# Fitting an antibody to the charged loops of a glycoside hydrolase

How does an antibody grip a surface that water already suits? This site on a glycoside hydrolase from Cytophagales mixes acidic and basic side chains with glycine-rich loop backbone and a few hydrophobic groups. Any polar group buried there needs a partner to replace the water it loses.

Target sequence: MARTYTGTPYRSGGTSTSGIDCSGLLYAAFNTVGLQMPRISWQQSEIGYEVEVDKVRPGDLLFFVPDKGKAGYISHTGIVTEVRSRADIRFIHASSSRGVREDNLFTDYFKGRFVKAVRPF

Starting antibody Fv: VH: QVQLVQSGAEVKKPGASVKVSCKASGYTFSRHIMNWVRQAPGQGLEWMGWINILAGDTNYAQKVQGRVTMTADTSTSTAYMDLRSLRSDDTAVYYCARNGDRVSIFGMAVWGQGTTVTVSS VL: DIVMTQTPLSLSVTPGQPASISCKSSQSLLYEGRFNALYWYLQKPGQPPQLLIYKASNRFSGVPDRFSGSGSGTDFTLKISRVEAEDVGIYYCMQTKNGLDTFGQGTKVEIK

Modelled complex:
């Protein structure tokens, strides 16, 4: 479901194919399958239970901070779409610069900002 | 139970190096930033730096930049602080301290017992 | 570096009386308009430091409600409404706004 939003431009507060943000993508994708998902990313990080990175599967949620190191809040979220290898875990998210896209968790940018993975239901 | 256990006391001469270890248990080692803080006799706390263990990134206080290296071994869940070119004013108790949560809401919530390093001729 | 200045540096308190410690920073600790990156620690005699207050005003788990933090921007206060014998030690404020943490000088609290 989340892949149907690929290419959608970023829009703060958006939940539609005309514009969407990171927590809006999670909200829209899960609402489509009848699962209630909180709208705000920090609330999304507290549903379900935490899973270890080596045990993630498609549908698990990834959460990120804005800066490497000691940033004090969750600023970004995405949904695991594919586990290709131990060093290549693909997730779909709404990039502020590039809209909805898939990226690898283990790139330097995302790995350094990664906080936790959650299995929402 | 989350626990940080540090290596034993060290006596060194000026110009030598010291490597303090901090073995972690009770949590997923790579998901938390590890800090190092020292306290000279009768003095206050001095932050030395942190390591983001998953990403391998480090950040050091200016006073020790160039003389300190912080590393981690995920296979043994052990963080290390290596301080080189020791001077008498490096005499201190050295603490490892982990951030208390995964999104940096809590400060340094878990502390090791401390390692006394004495630098004397 | 952000400089953290505590006052007083030493405080002698009659048991049951209040105590107040000031912490001032050389720069605003408000991080991206969201929270003040200010923390308080207590180091009891012979022990490692322990976290008391996070994000200026929130008590960490297990901290008694006689401890309260307040303030914003550059001016912060830790209050102990009724000092008890177990509260003896050195109190430190710390900032983590820029990822280069700095502590205040510490405030030693003693019982008269």

Nothing here has been measured: all structures and outcomes are computed predictions. Antibody residues are marked heavy or light and numbered sequentially along each chain. Each step is made from, and compared with, the best design so far.

## Heavy CDR-H2 and CDR-H3, with the edge of CDR-H1

What does heavy p.Ala55Ser do in CDR-H2, where the alanine rests against target Lys111? It is predicted to stabilize the complex and is carried forward. Serine keeps the same contact, and its small hydroxyl may suit these polar surroundings better.

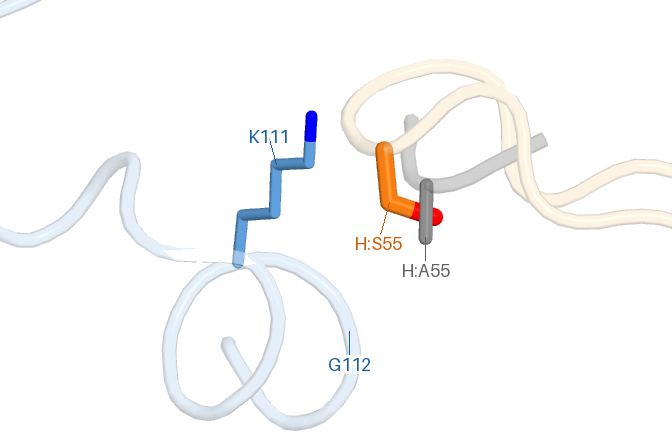
Heavy p.Ala55Ser beside target Lys111 and Gly112, with the old side chain gray, the new one orange and target residues blue. Here and below, any dashes link polar atoms that lie close in one sampled model; only those that persist from model to model count as bonds in the text.

Heavy Gly100 in CDR-H3 has no steady target contact, so what follows from p.Gly100Leu? The variant is a far poorer predicted binder, and glycine stays. No reliable placement on the target emerges; the loop may need glycine's flexibility or lack room for leucine.

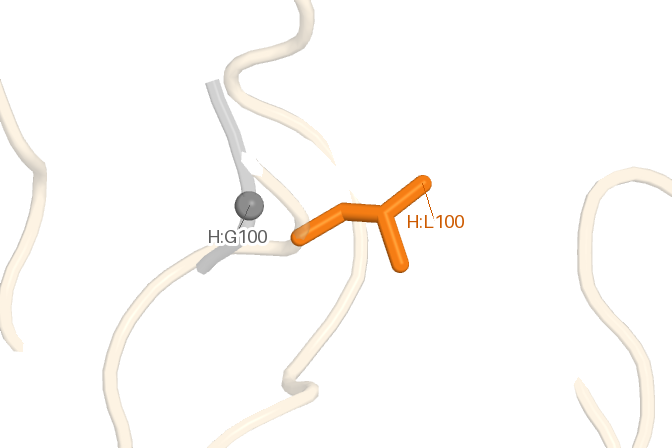
Heavy p.Gly100Leu laid onto the earlier design's pose, with no target residue close enough to draw.

Heavy Thr28 in CDR-H1 grazes target Glu52, while heavy Arg102 in CDR-H3 touches target Val65 and hydrogen-bonds to the backbone of Gly69, Gly112 and Phe114. How does heavy p.Thr28Asn + p.Arg102Val fare? The pair is predicted to weaken binding greatly and is dropped. The bound arrangement is uncertain. Valine cannot make arginine's side-chain hydrogen bonds, a plausible cause, although neither edit is tested alone.

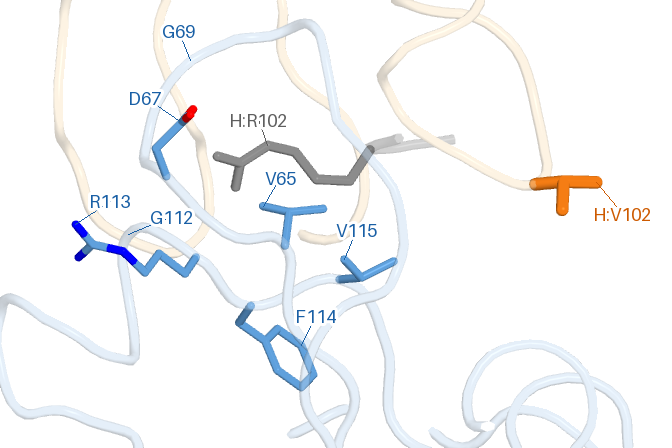
Heavy p.Arg102Val laid onto the earlier design's pose, near target Val65, Gly69, Gly112 and Phe114.

What about heavy p.Asn99Pro + p.Arg102Pro, which replaces that arginine and a CDR-H3 asparagine hydrogen-bonded to target Lys70? It is predicted to destabilize the complex severely and is set aside. The antibody finds no dependable position. Two prolines remove hydrogen-bond donors and may also reshape the loop.

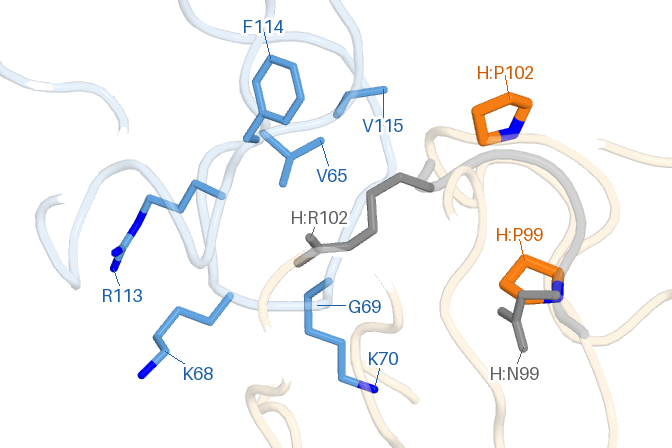
Heavy p.Asn99Pro + p.Arg102Pro near target Val65, Gly69, Lys70 and Phe114.

Heavy Ser104, unlike heavy Asn99 with its bond to target Lys70, currently has no steady partner. What comes of heavy p.Asn99Asp + p.Ser104Lys? The result is a better predicted binder, and both edits are kept. The aspartate forms a salt bridge with target Lys70, the new lysine brushes target Glu46, and heavy Thr28 settles against target Glu52. Charge pairing probably helps, but the credit cannot be divided.

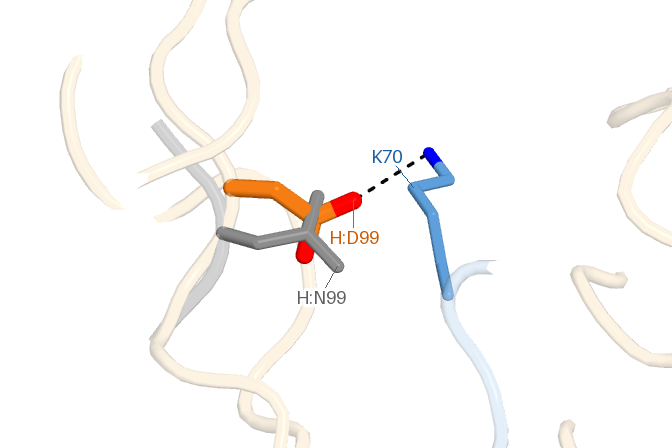
Heavy p.Asn99Asp beside target Lys70.

In CDR-H2, heavy Trp50 lies against target Gly69 and Lys70, and heavy Asn52 just reaches target Gly112. What is the effect of heavy p.Trp50Gln + p.Asn52Tyr? It is predicted to be very harmful and is discarded. With no trustworthy pose, the cause stays open: losing the broad indole, crowding by tyrosine, or both could contribute.

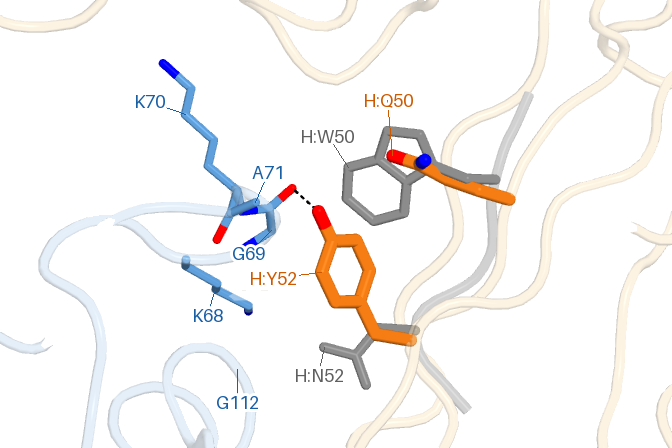
Heavy p.Trp50Gln + p.Asn52Tyr near target Gly69, Lys70 and Gly112.

How does heavy p.Phe106Pro affect CDR-H3, where the phenylalanine makes no lasting target contact? It is predicted to strengthen binding and is retained. Proline meets target Ala71, while heavy Arg31, Arg102 and Val103 gain contacts with target Val115, Arg113 and Tyr73, respectively. Its ring may hold the loop in a shape that fits.

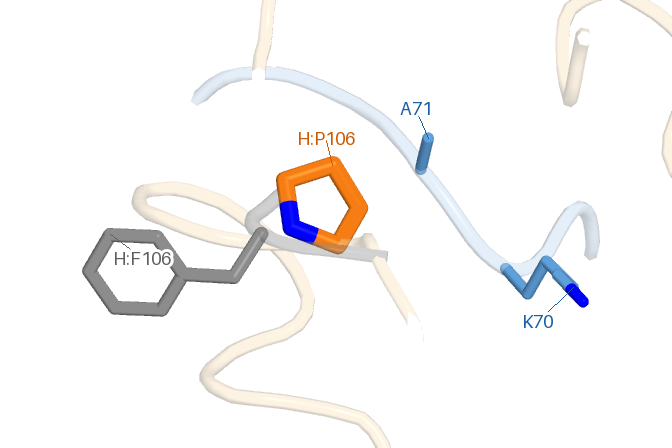
Heavy p.Phe106Pro beside target Lys70 and Ala71.

## Polar contacts across the heavy chain

Heavy Ser55 leans on target Lys111, so what happens with p.Ser55Asp? Predicted binding weakens sharply, and serine stays. Aspartate touches the lysine without forming a salt bridge; heavy Arg31 loses target Val115, and heavy Arg102 loses target Lys70. Another negative charge may sit badly near heavy Asp57 and target Asp108.

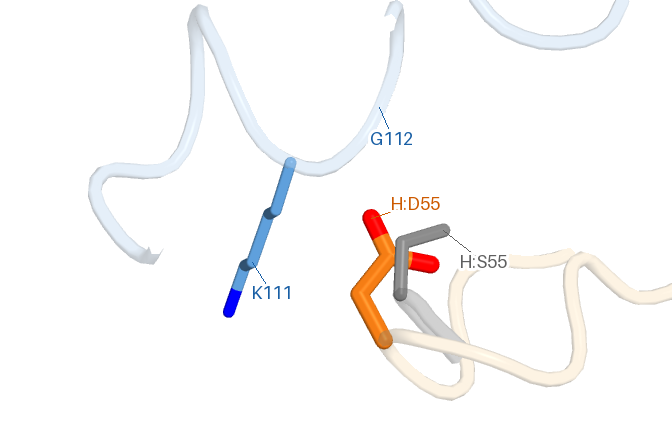
Heavy p.Ser55Asp beside target Lys111 and Gly112.

Heavy Thr28 now both touches and hydrogen-bonds to target Glu52. What if it changes along with the serine facing target Lys111, in heavy p.Thr28Ser + p.Ser55Arg? This is a much poorer predicted binder and is not kept. Heavy Ser28 retains the hydrogen bond. The arginine forms a salt bridge with target Asp108 but approaches the positive Lys68, and contacts with target Val115 and Phe106 disappear. Bulk and repulsion may outweigh the bridge, though the edits are not separated.

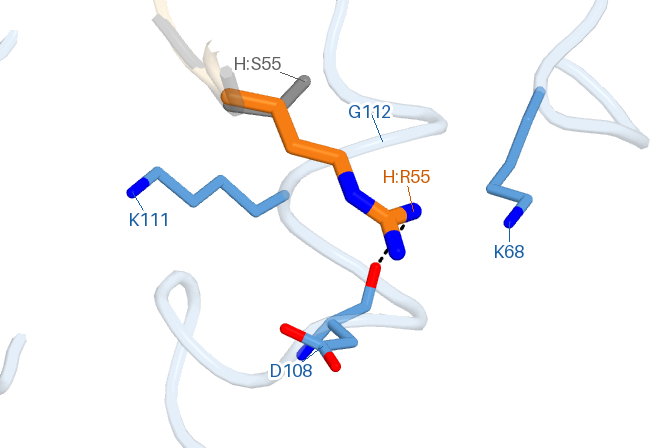
Heavy p.Ser55Arg among target Lys68, Asp108, Lys111 and Gly112.

What does heavy p.Lys104Arg change, given that the lysine now forms a salt bridge with target Glu46? Predicted binding is about the same, and lysine remains. Arginine finds no steady partner, which suggests that this bridge contributes little.

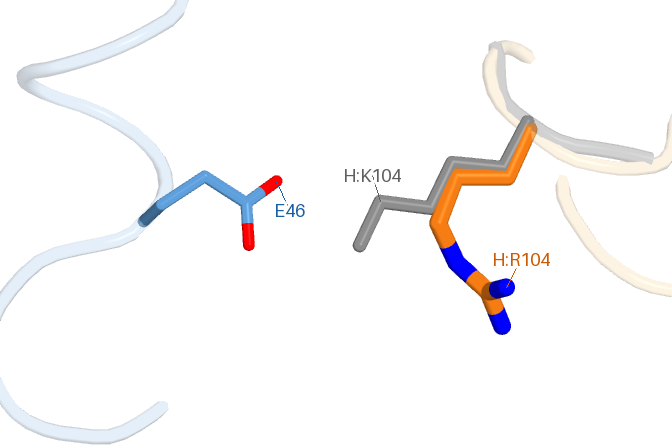
Heavy p.Lys104Arg beside target Glu46.

How does heavy p.Thr28Tyr + p.Arg102Thr fare, replacing the partner of target Glu52 and the arginine bonded along the target's backbone? It is predicted to destabilize the complex and is dropped. Tyrosine touches Glu52 without a hydrogen bond, while threonine only skims target Gly72 and Val115. The lost backbone network is the likelier cause, although tyrosine may share responsibility.

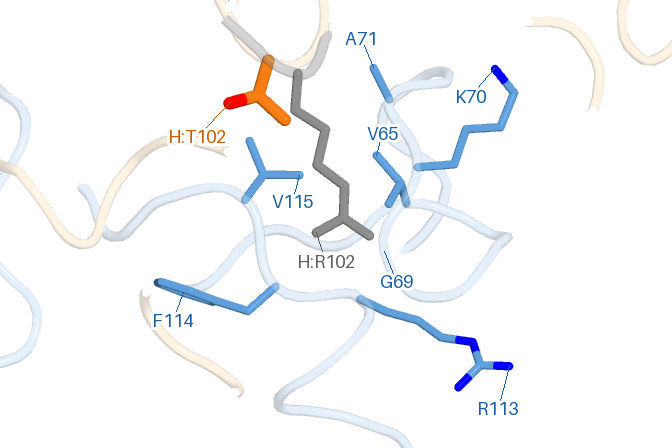
Heavy p.Arg102Thr near target Val65, Gly69, Phe114 and Val115.

What happens when heavy p.Thr28Ala alone removes the hydroxyl bonded to target Glu52? The edit is predicted to be harmless, with no clear gain, so threonine stays. Alanine still rests against the glutamate, implying that the hydrogen bond is dispensable.

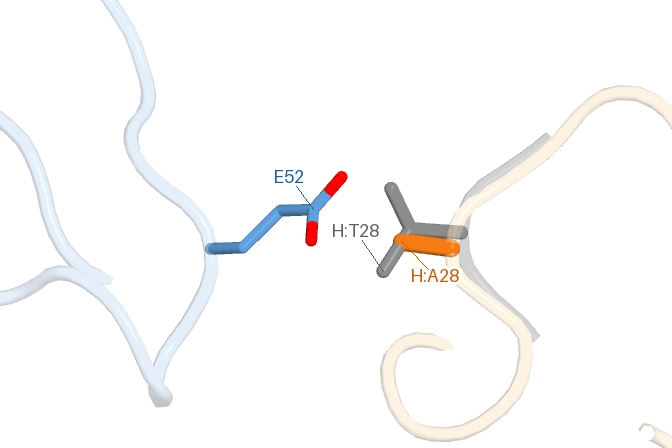
Heavy p.Thr28Ala beside target Glu52.

## Both chains around the target's lysine-bearing loop and its flanks

Light Asp101 in CDR-L3 forms a salt bridge with target Lys70. What does light p.Asp101Gln do? It is predicted to weaken binding, and aspartate is retained. Glutamine makes no steady contact, and heavy Ile33 and Asn35 also lose hold of that lysine. The negative charge probably positions it between the chains.

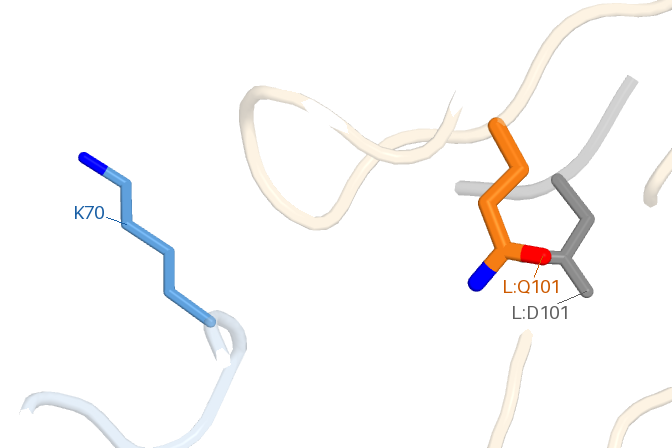
Light p.Asp101Gln beside target Lys70.

With heavy Pro106 against target Ala71, what follows from p.Pro106Ser? The variant is a poorer predicted binder, so proline stays. Serine loses that contact, and several others loosen. Heavy Asp99 regains a salt bridge to target Lys70 that had lapsed, and heavy Ile105 meets target Gly72, but these apparently cannot replace proline's packing or rigidity.

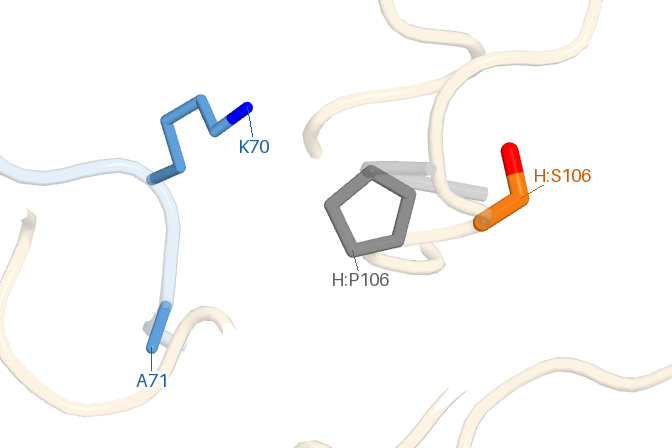
Heavy p.Pro106Ser beside target Lys70 and Ala71.

Heavy Asp57 in CDR-H2 sits near the similarly charged target Asp108. How does p.Asp57Trp turn out? It is predicted to be harmful and is left behind. Tryptophan removes the like-charge pairing and touches target Lys68, but heavy Leu54 loses target Phe106. The large ring may displace the loop from that hydrophobic contact.

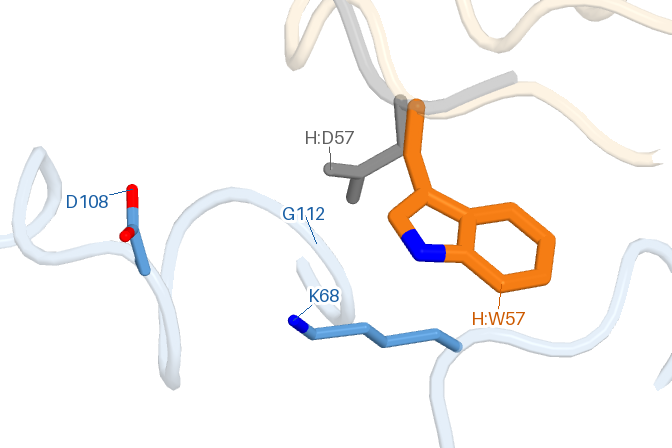
Heavy p.Asp57Trp near target Lys68, Asp108 and Gly112.

Heavy Arg31 in CDR-H1 forms a salt bridge with target Glu50 and lies along Val115 and Lys116, while heavy Ser55 touches target Lys111. What comes of heavy p.Arg31Ser + p.Ser55Thr? The pair is predicted to destabilize the complex greatly and is discarded. Serine hydrogen-bonds to Glu50 and threonine still meets Lys111, but heavy Arg102 loses target Lys70 and Arg113. Despite some new contacts elsewhere, the missing bridge or threonine's extra methyl may be costly.

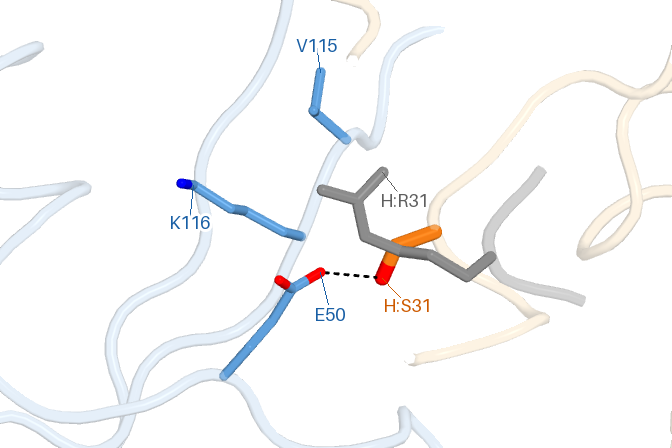
Heavy p.Arg31Ser near target Glu50, Val115 and Lys116.

What does light p.Phe35Pro do in CDR-L1, where phenylalanine covers target Gly72? It is predicted to weaken binding and is not adopted. Proline has no steady target contact, and light Tyr31 also loses that glycine. A flat ring probably suits the backbone that glycine leaves exposed.

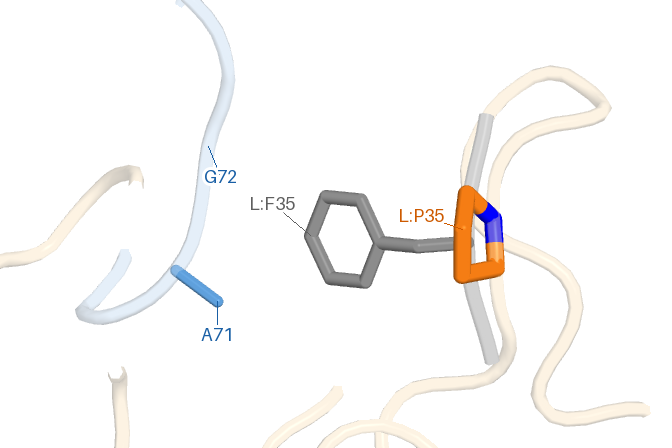
Light p.Phe35Pro beside target Ala71 and Gly72.

## The whole interface

The best design overall carries heavy p.Ala55Ser + p.Asn99Asp + p.Ser104Lys + p.Phe106Pro. It is a far better predicted binder than the start, with a confidently modelled interface.

Its sequence: VH: QVQLVQSGAEVKKPGASVKVSCKASGYTFSRHIMNWVRQAPGQGLEWMGWINILSGDTNYAQKVQGRVTMTADTSTSTAYMDLRSLRSDDTAVYYCARDGDRVKIPGMAVWGQGTTVTVSS VL: DIVMTQTPLSLSVTPGQPASISCKSSQSLLYEGRFNALYWYLQKPGQPPQLLIYKASNRFSGVPDRFSGSGSGTDFTLKISRVEAEDVGIYYCMQTKNGLDTFGQGTKVEIK

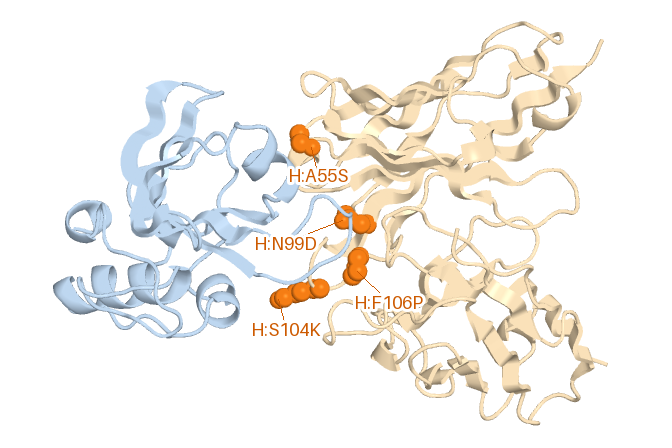
The whole final complex, with the target pale blue, the antibody pale orange and side chains that differ from the start as orange spheres.

The predictions favor surrounding target Lys70 with an acid at light 101, supported by heavy Ile33, Asn35 and Trp50. Heavy Asp99 and Lys104 help as a pair, although the first's salt bridge does not persist and the second's seems dispensable. Arginine appears favored at heavy 102, for hydrogen bonds to target backbone, and at heavy 31, for target Glu50, though each is replaced only alongside another edit.

For shape, the predictions favor proline at heavy 106 against target Ala71, an aromatic ring at light 35 over target Gly72, and a small neutral serine at heavy 55. Heavy 28 and 104 tolerate some change. The things to avoid are charge at heavy 55, bulk at heavy 57 or 100, and short replacements for the two arginines, since a new contact can cost more than it gains when it disturbs its neighbors.